# Substitutions in a minibinder against a Bacteroidales Rieske domain-containing protein

The target is a Rieske domain-containing protein from Bacteroidales.

Target sequence: MPRLSYAIASAIICSLSLCSCHDTVDSERIPYAPVHVDLSGQGTWDTYGVHAFGQGRKFIRTGNSADQEPKNFHYNDLSATGFGGLLLVGDLENMPLLYDLACPVERKQSVRVSYNPDTQLATCPQCGSQYNVCEHFGSPVSGQAFQHKWGLKRYTPRPSSLGGYILAN

Starting binder: SLEERLRRLRRMVIRHSRRAIELLRKNKYFSKEEIQMLIDVLNIAMEEVQKMRDEYQIRRLVRVLREVVKILEAQ

All structures and binding effects here are computed, not measured.

## Round 1: R5M

R5M makes the modelled interaction much stronger. In binder helix 1, R5 hydrogen-bonds to target T156 but sits near the like charge of target R154. Methionine instead nestles among target M95, P157, P159 and Y165, and binder S1, E4 and R8 gain contacts with target P159. Removing the repulsion and filling a hydrophobic patch probably outweigh the lost salt bridge between binder E55 and target R154. This variant becomes the running best.

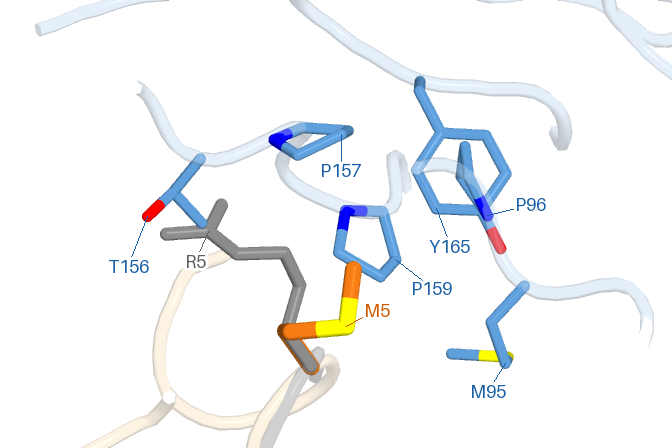
R5M near target M95, P157, P159 and Y165, with the old binder laid onto the new pose (old side chain gray, new orange, target residues blue). Dashes in these pictures mark polar contacts in a single prediction; the text goes by what most predictions agree on, which may be fewer bonds.

## Round 2: L2N/R60H

L2N/R60H gives a far poorer predicted binder. Binder position 2 only grazes target T156 and R158 either way. In helix 3, H60 hydrogen-bonds to target S15, giving up arginine's contacts with target H22 and F137. That loss may cost more than escaping the charge of target R154 saves, but neither substitution is tested alone. Both are dropped.

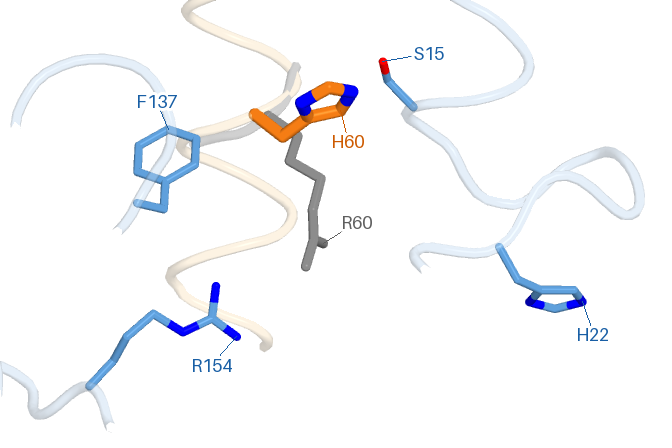
R60H with target S15, H22, F137 and R154.

## Round 3: H16R/E48K

With H16R/E48K, predicted binding is essentially unchanged. In helix 1, binder position 16 trades a hydrogen bond to target E93 for a salt bridge. In helix 2, K48 lies against target L16, which glutamate only brushed. The new contacts bring no clear net benefit, so the running best stands.

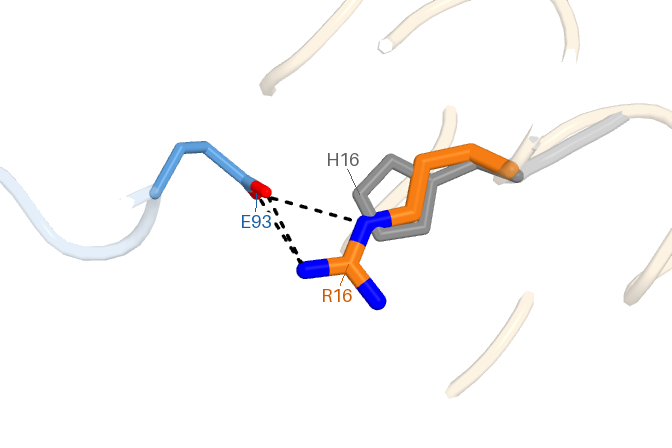
H16R beside target E93.

## Round 4: M12L/I44M

The modelled interface improves with M12L/I44M. Binder L12, in helix 1, keeps the contact with target E93 but loses target M95. In helix 2, M44 reaches target L16, which isoleucine hardly met. Binder E48 joins it there, while binder Q57 loses a hydrogen bond to the target S15 backbone. Better coverage of target L16 is a plausible cause, though the credit cannot be divided. Both substitutions enter the running best.

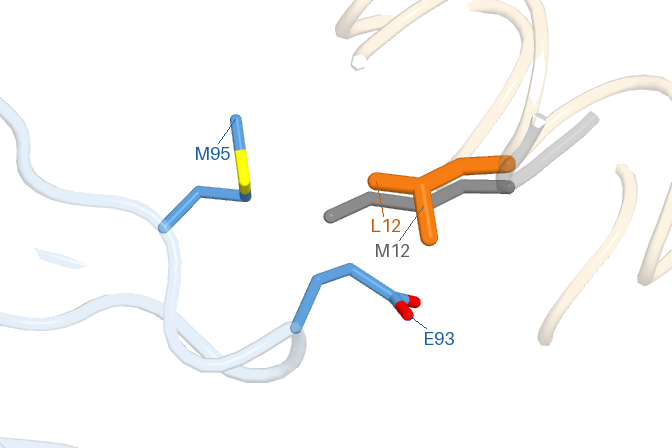
M12L with target E93 and M95.

## Round 5: I71V

The predicted effect of I71V is neutral. In binder helix 3, isoleucine skims target L4 and I8, while valine settles against L4. Elsewhere, binder E34 loses its salt bridge to target R3, perhaps offsetting that gain. The substitution is not kept.

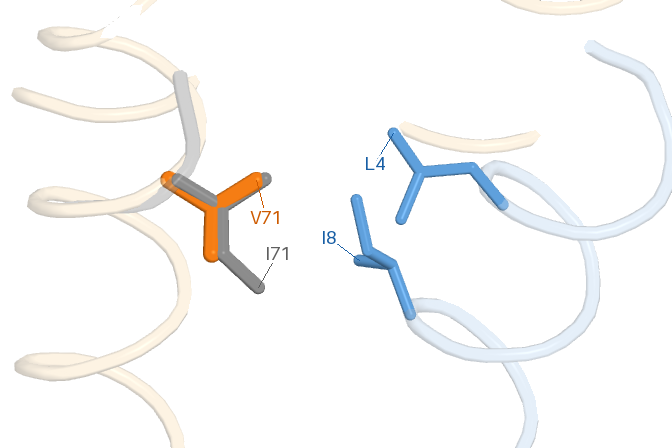
I71V near target L4 and I8.

## Round 6: E34T

E34T is expected to reduce affinity sharply. From binder helix 2, glutamate forms a salt bridge with target R3 and a hydrogen bond with target S5. Threonine scarcely reaches S5, and binder M37 loses touch with that serine too. The site appears to need glutamate's length, its charge or both, so E34 stays.

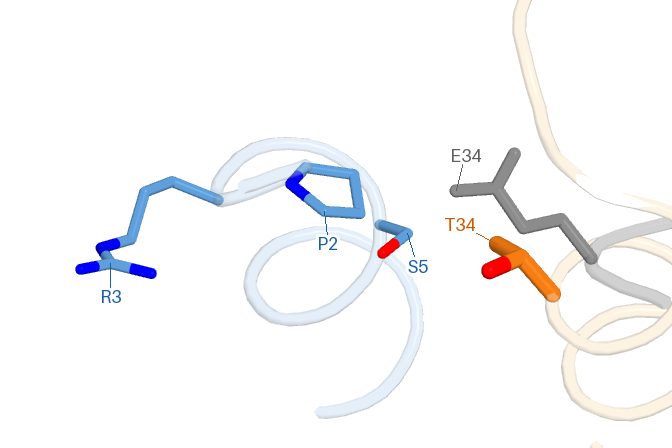
E34T with target P2, R3 and S5.

## Round 7: L38Y

Under L38Y, the modelled interface deteriorates badly. Tyrosine, in binder helix 2, retains leucine's contacts with target S5, I8 and A9 and adds hydrogen bonding to S5. However, binder E34 and M37 no longer rest against that serine, and M37 also loses target Y6. The bulky ring may displace its neighbours. Leucine is retained.

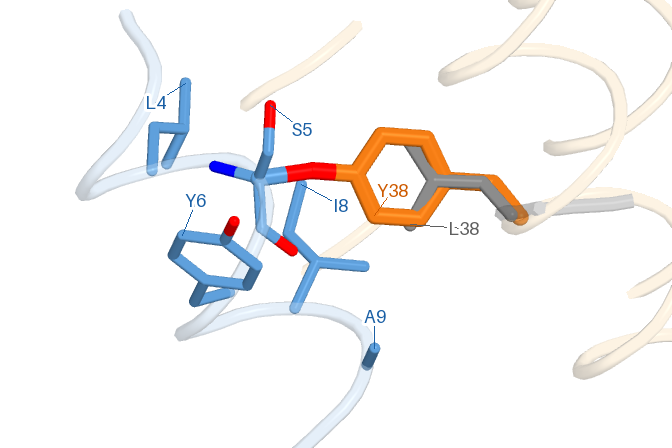
L38Y among target S5, Y6, I8 and A9.

## Round 8: L9Y/E34Q

L9Y/E34Q has a strongly negative predicted effect. Beforehand, binder L9 in helix 1 lightly touches target M95, and binder E34 engages target R3 and S5. The variant cannot be placed reliably, so no new contacts explain the result. Losing the charge at position 34 would fit round 6, but the tyrosine could also be responsible. Neither is kept.

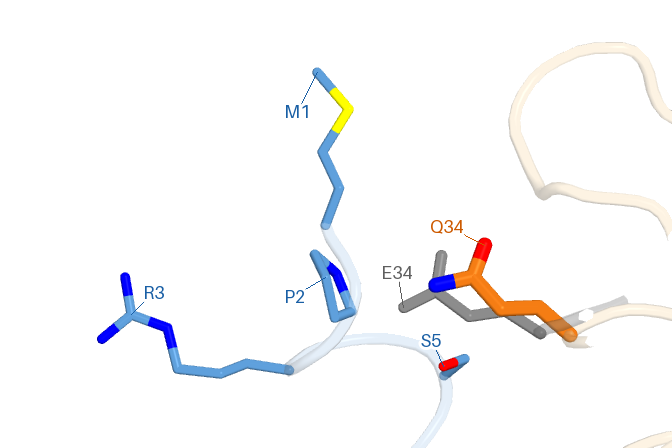
E34Q with target M1, P2, R3 and S5.

## Round 9: Y56H/L61M

The modelled interaction gets much weaker with Y56H/L61M. Both positions lie in binder helix 3, where Y56 rests against target L97, F137 and R154, and L61 against target S15 and L16. The pair thus alters contacts with separate target patches, but the resulting complex is too uncertain to show which matters. The running best is unchanged.

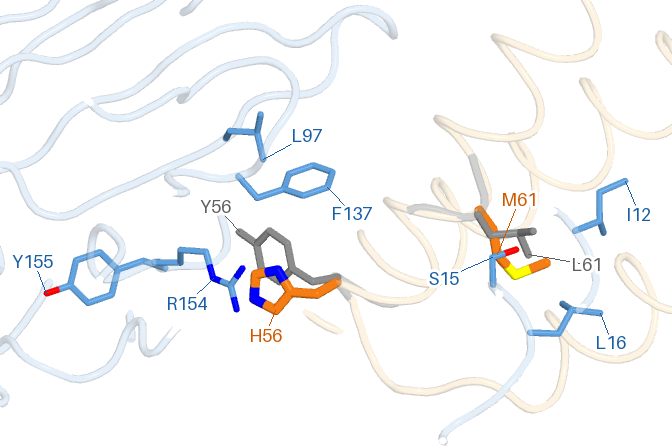
Y56H/L61M laid onto the earlier design's pose, near target S15, L16, L97, F137 and R154.

## Round 10: M5R/V69I

M5R/V69I yields a much poorer predicted binder. Arginine at binder position 5 abandons methionine's hydrophobic patch and again approaches target R154, while binder S1 and E4 lose target P159. Position 69, in helix 3, has no consistent target contact either way. Given round 1, the reversion is the likely cause. Both substitutions are discarded.

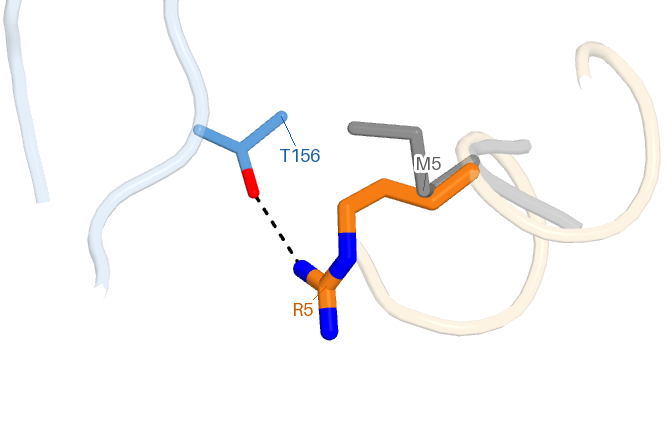
M5R near target T156, with the old binder laid onto the new pose.

## Round 11: R66K

R66K is expected to reduce affinity. In binder helix 3, lysine preserves the salt bridge with target E93, but leans on that residue instead of target L92. Charge alone seems insufficient, and arginine's longer reach and flat end group may suit L92 better. R66 stays.

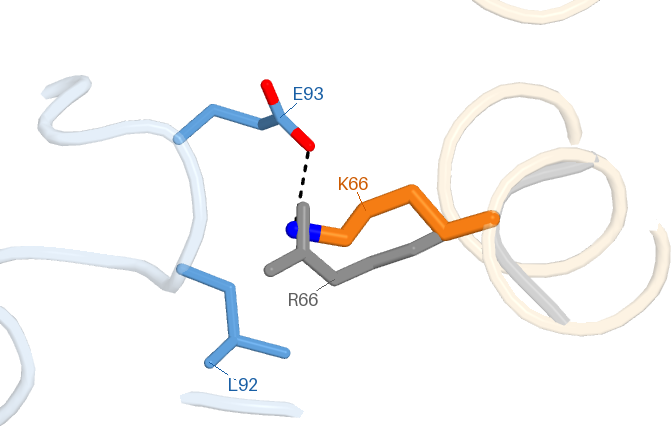
R66K beside target L92 and E93.

## Round 12: V41I

V41I leaves the modelled interaction about as strong as before. Both side chains meet target A9, I12 and I13 from binder helix 2. Binder F30 gains target I8, while binder E48 loses target L16. The extra carbon appears tolerated, but the running best keeps valine.

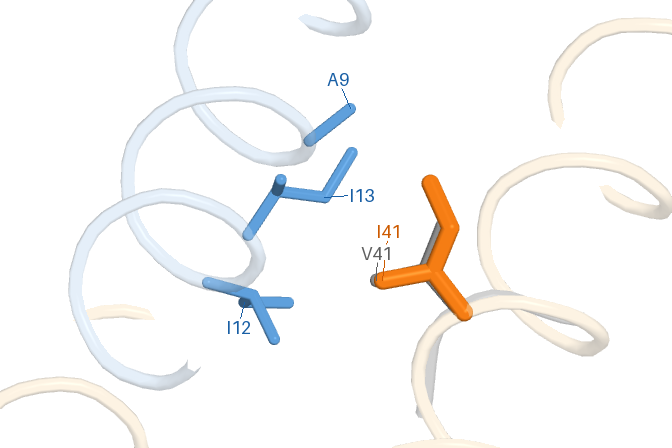
V41I against target A9, I12 and I13.

## Round 13: A45N/R60P

The predicted effect of A45N/R60P is severely negative. In the running best, binder A45 touches target L16 and binder R60 touches target F137, but the variant has no dependable bound arrangement. Proline may disrupt helix 3, and asparagine puts a polar group on a hydrophobic part of helix 2. Either could contribute, and neither is carried forward.

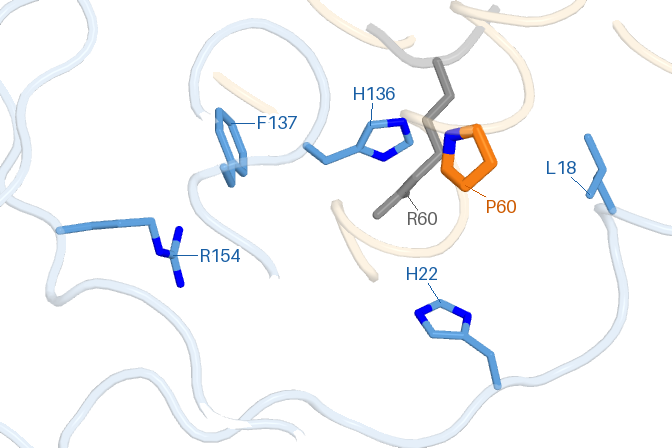
R60P with target H22, H136, F137 and R154.

## Round 14: A45V

A45V weakens the modelled interaction. Valine keeps alanine's contact with target L16 and adds target I12. Along the same helix, however, binder V41 loses target A9 and I13, and binder E34 loses its salt bridge to target R3. The larger side chain may prop helix 2 away from the target. Alanine remains.

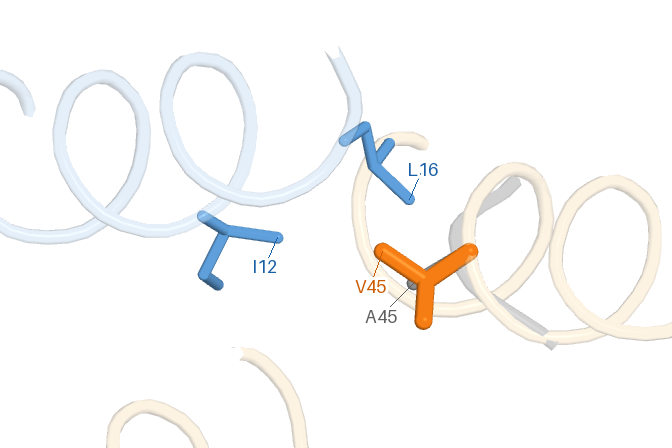
A45V with target I12 and L16.

## Round 15: V41M

V41M makes a poorer predicted binder. Methionine meets target A9, I12 and I13 as valine does, yet binder A45 and E48 lose target L16, and binder V68 loses target I12. Since isoleucine is tolerated, the trouble may be the longer, unbranched shape. The substitution is dropped.

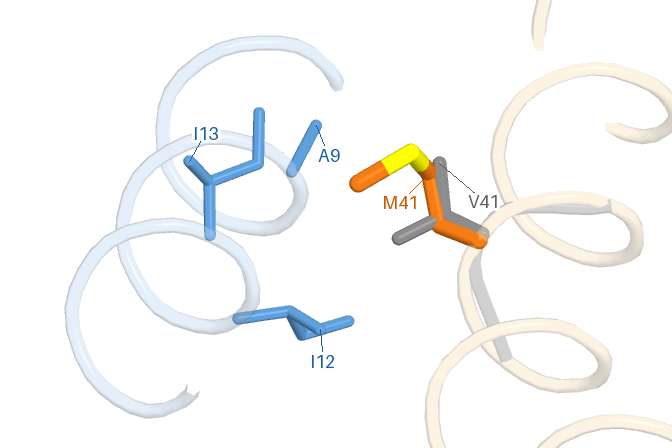
V41M against target A9, I12 and I13.

## Round 16: R8Y

With R8Y, the modelled interface deteriorates greatly. In binder helix 1, arginine lies along target M95 and P159 and hydrogen-bonds to target Y165, whereas tyrosine keeps only M95. Binder S1 and E4 also lose target P159, and binder L2 loses target T156. Despite new contacts elsewhere, the binder's N-terminal end seems to loosen. R8 is retained.

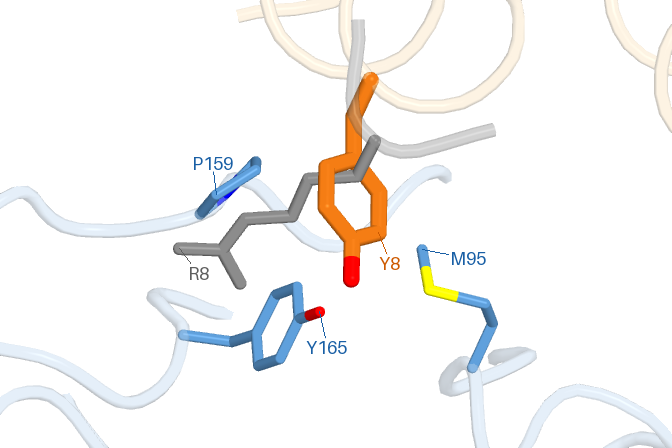
R8Y with target M95, P159 and Y165.

## Round 17: R63Y

R63Y is expected to enhance affinity. From binder helix 3, arginine hydrogen-bonds to target H136 and the backbone of target E135. Tyrosine instead hydrogen-bonds to target D91 and fits against D91, L92 and F137, a mixed surface that plausibly suits a ring with a polar tip. Binder R66 gains a hydrogen bond to the target L92 backbone, binder L12 picks up target M95, and binder R60 is no longer close to target R154. The substitution joins the running best.

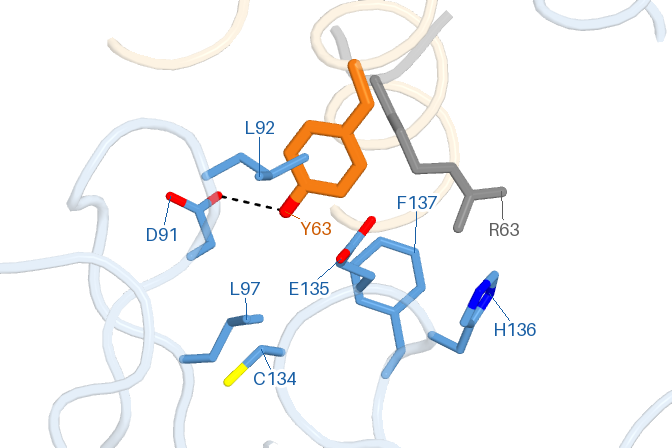
R63Y among target D91, L92, E135, H136 and F137.

## Final design: R5M/M12L/I44M/R63Y

The overall best carries R5M/M12L/I44M/R63Y. It is a far better predicted binder than the starting design, and its interface is modelled with confidence.

Final sequence: SLEEMLRRLRRLVIRHSRRAIELLRKNKYFSKEEIQMLIDVLNMAMEEVQKMRDEYQIRRLVYVLREVVKILEAQ

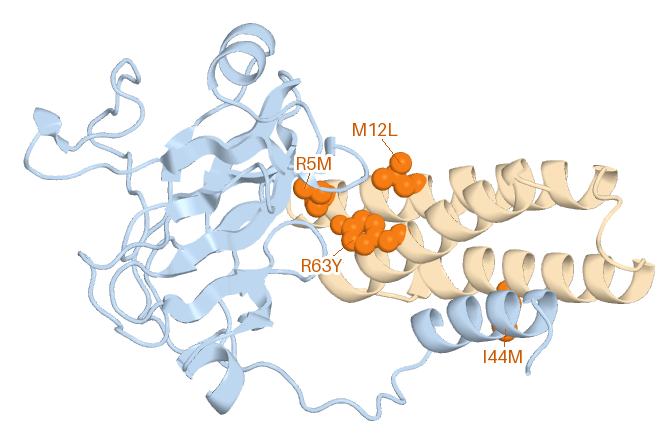
The final complex, with the target pale blue, the binder pale orange and side chains that differ from the start as orange spheres.

## What the target wants from a binder

Around target M95, P157, P159 and Y165, the predictions favor hydrophobic methionine at binder position 5, supported by a hydrogen-bonding arginine at 8. At target D91, L92, E93 and F137, they favor tyrosine at binder position 63 and arginine over lysine at 66.

Along the target's N-terminal helix, they favor glutamate at binder position 34, followed by closely fitted nonpolar side chains: leucine at 38, valine or isoleucine at 41, and alanine at 45. Binder L12 and M44 are supported only as a pair, and the case for keeping binder Y56, R60 and L61 also rests on paired substitutions.

The predictions disfavor arginine at binder position 5, close to target R154, as well as tyrosine at 8 or 38, loss of glutamate at 34, methionine at 41 and added bulk at 45. They also caution against gaining a local contact at the expense of those made by neighbouring binder residues.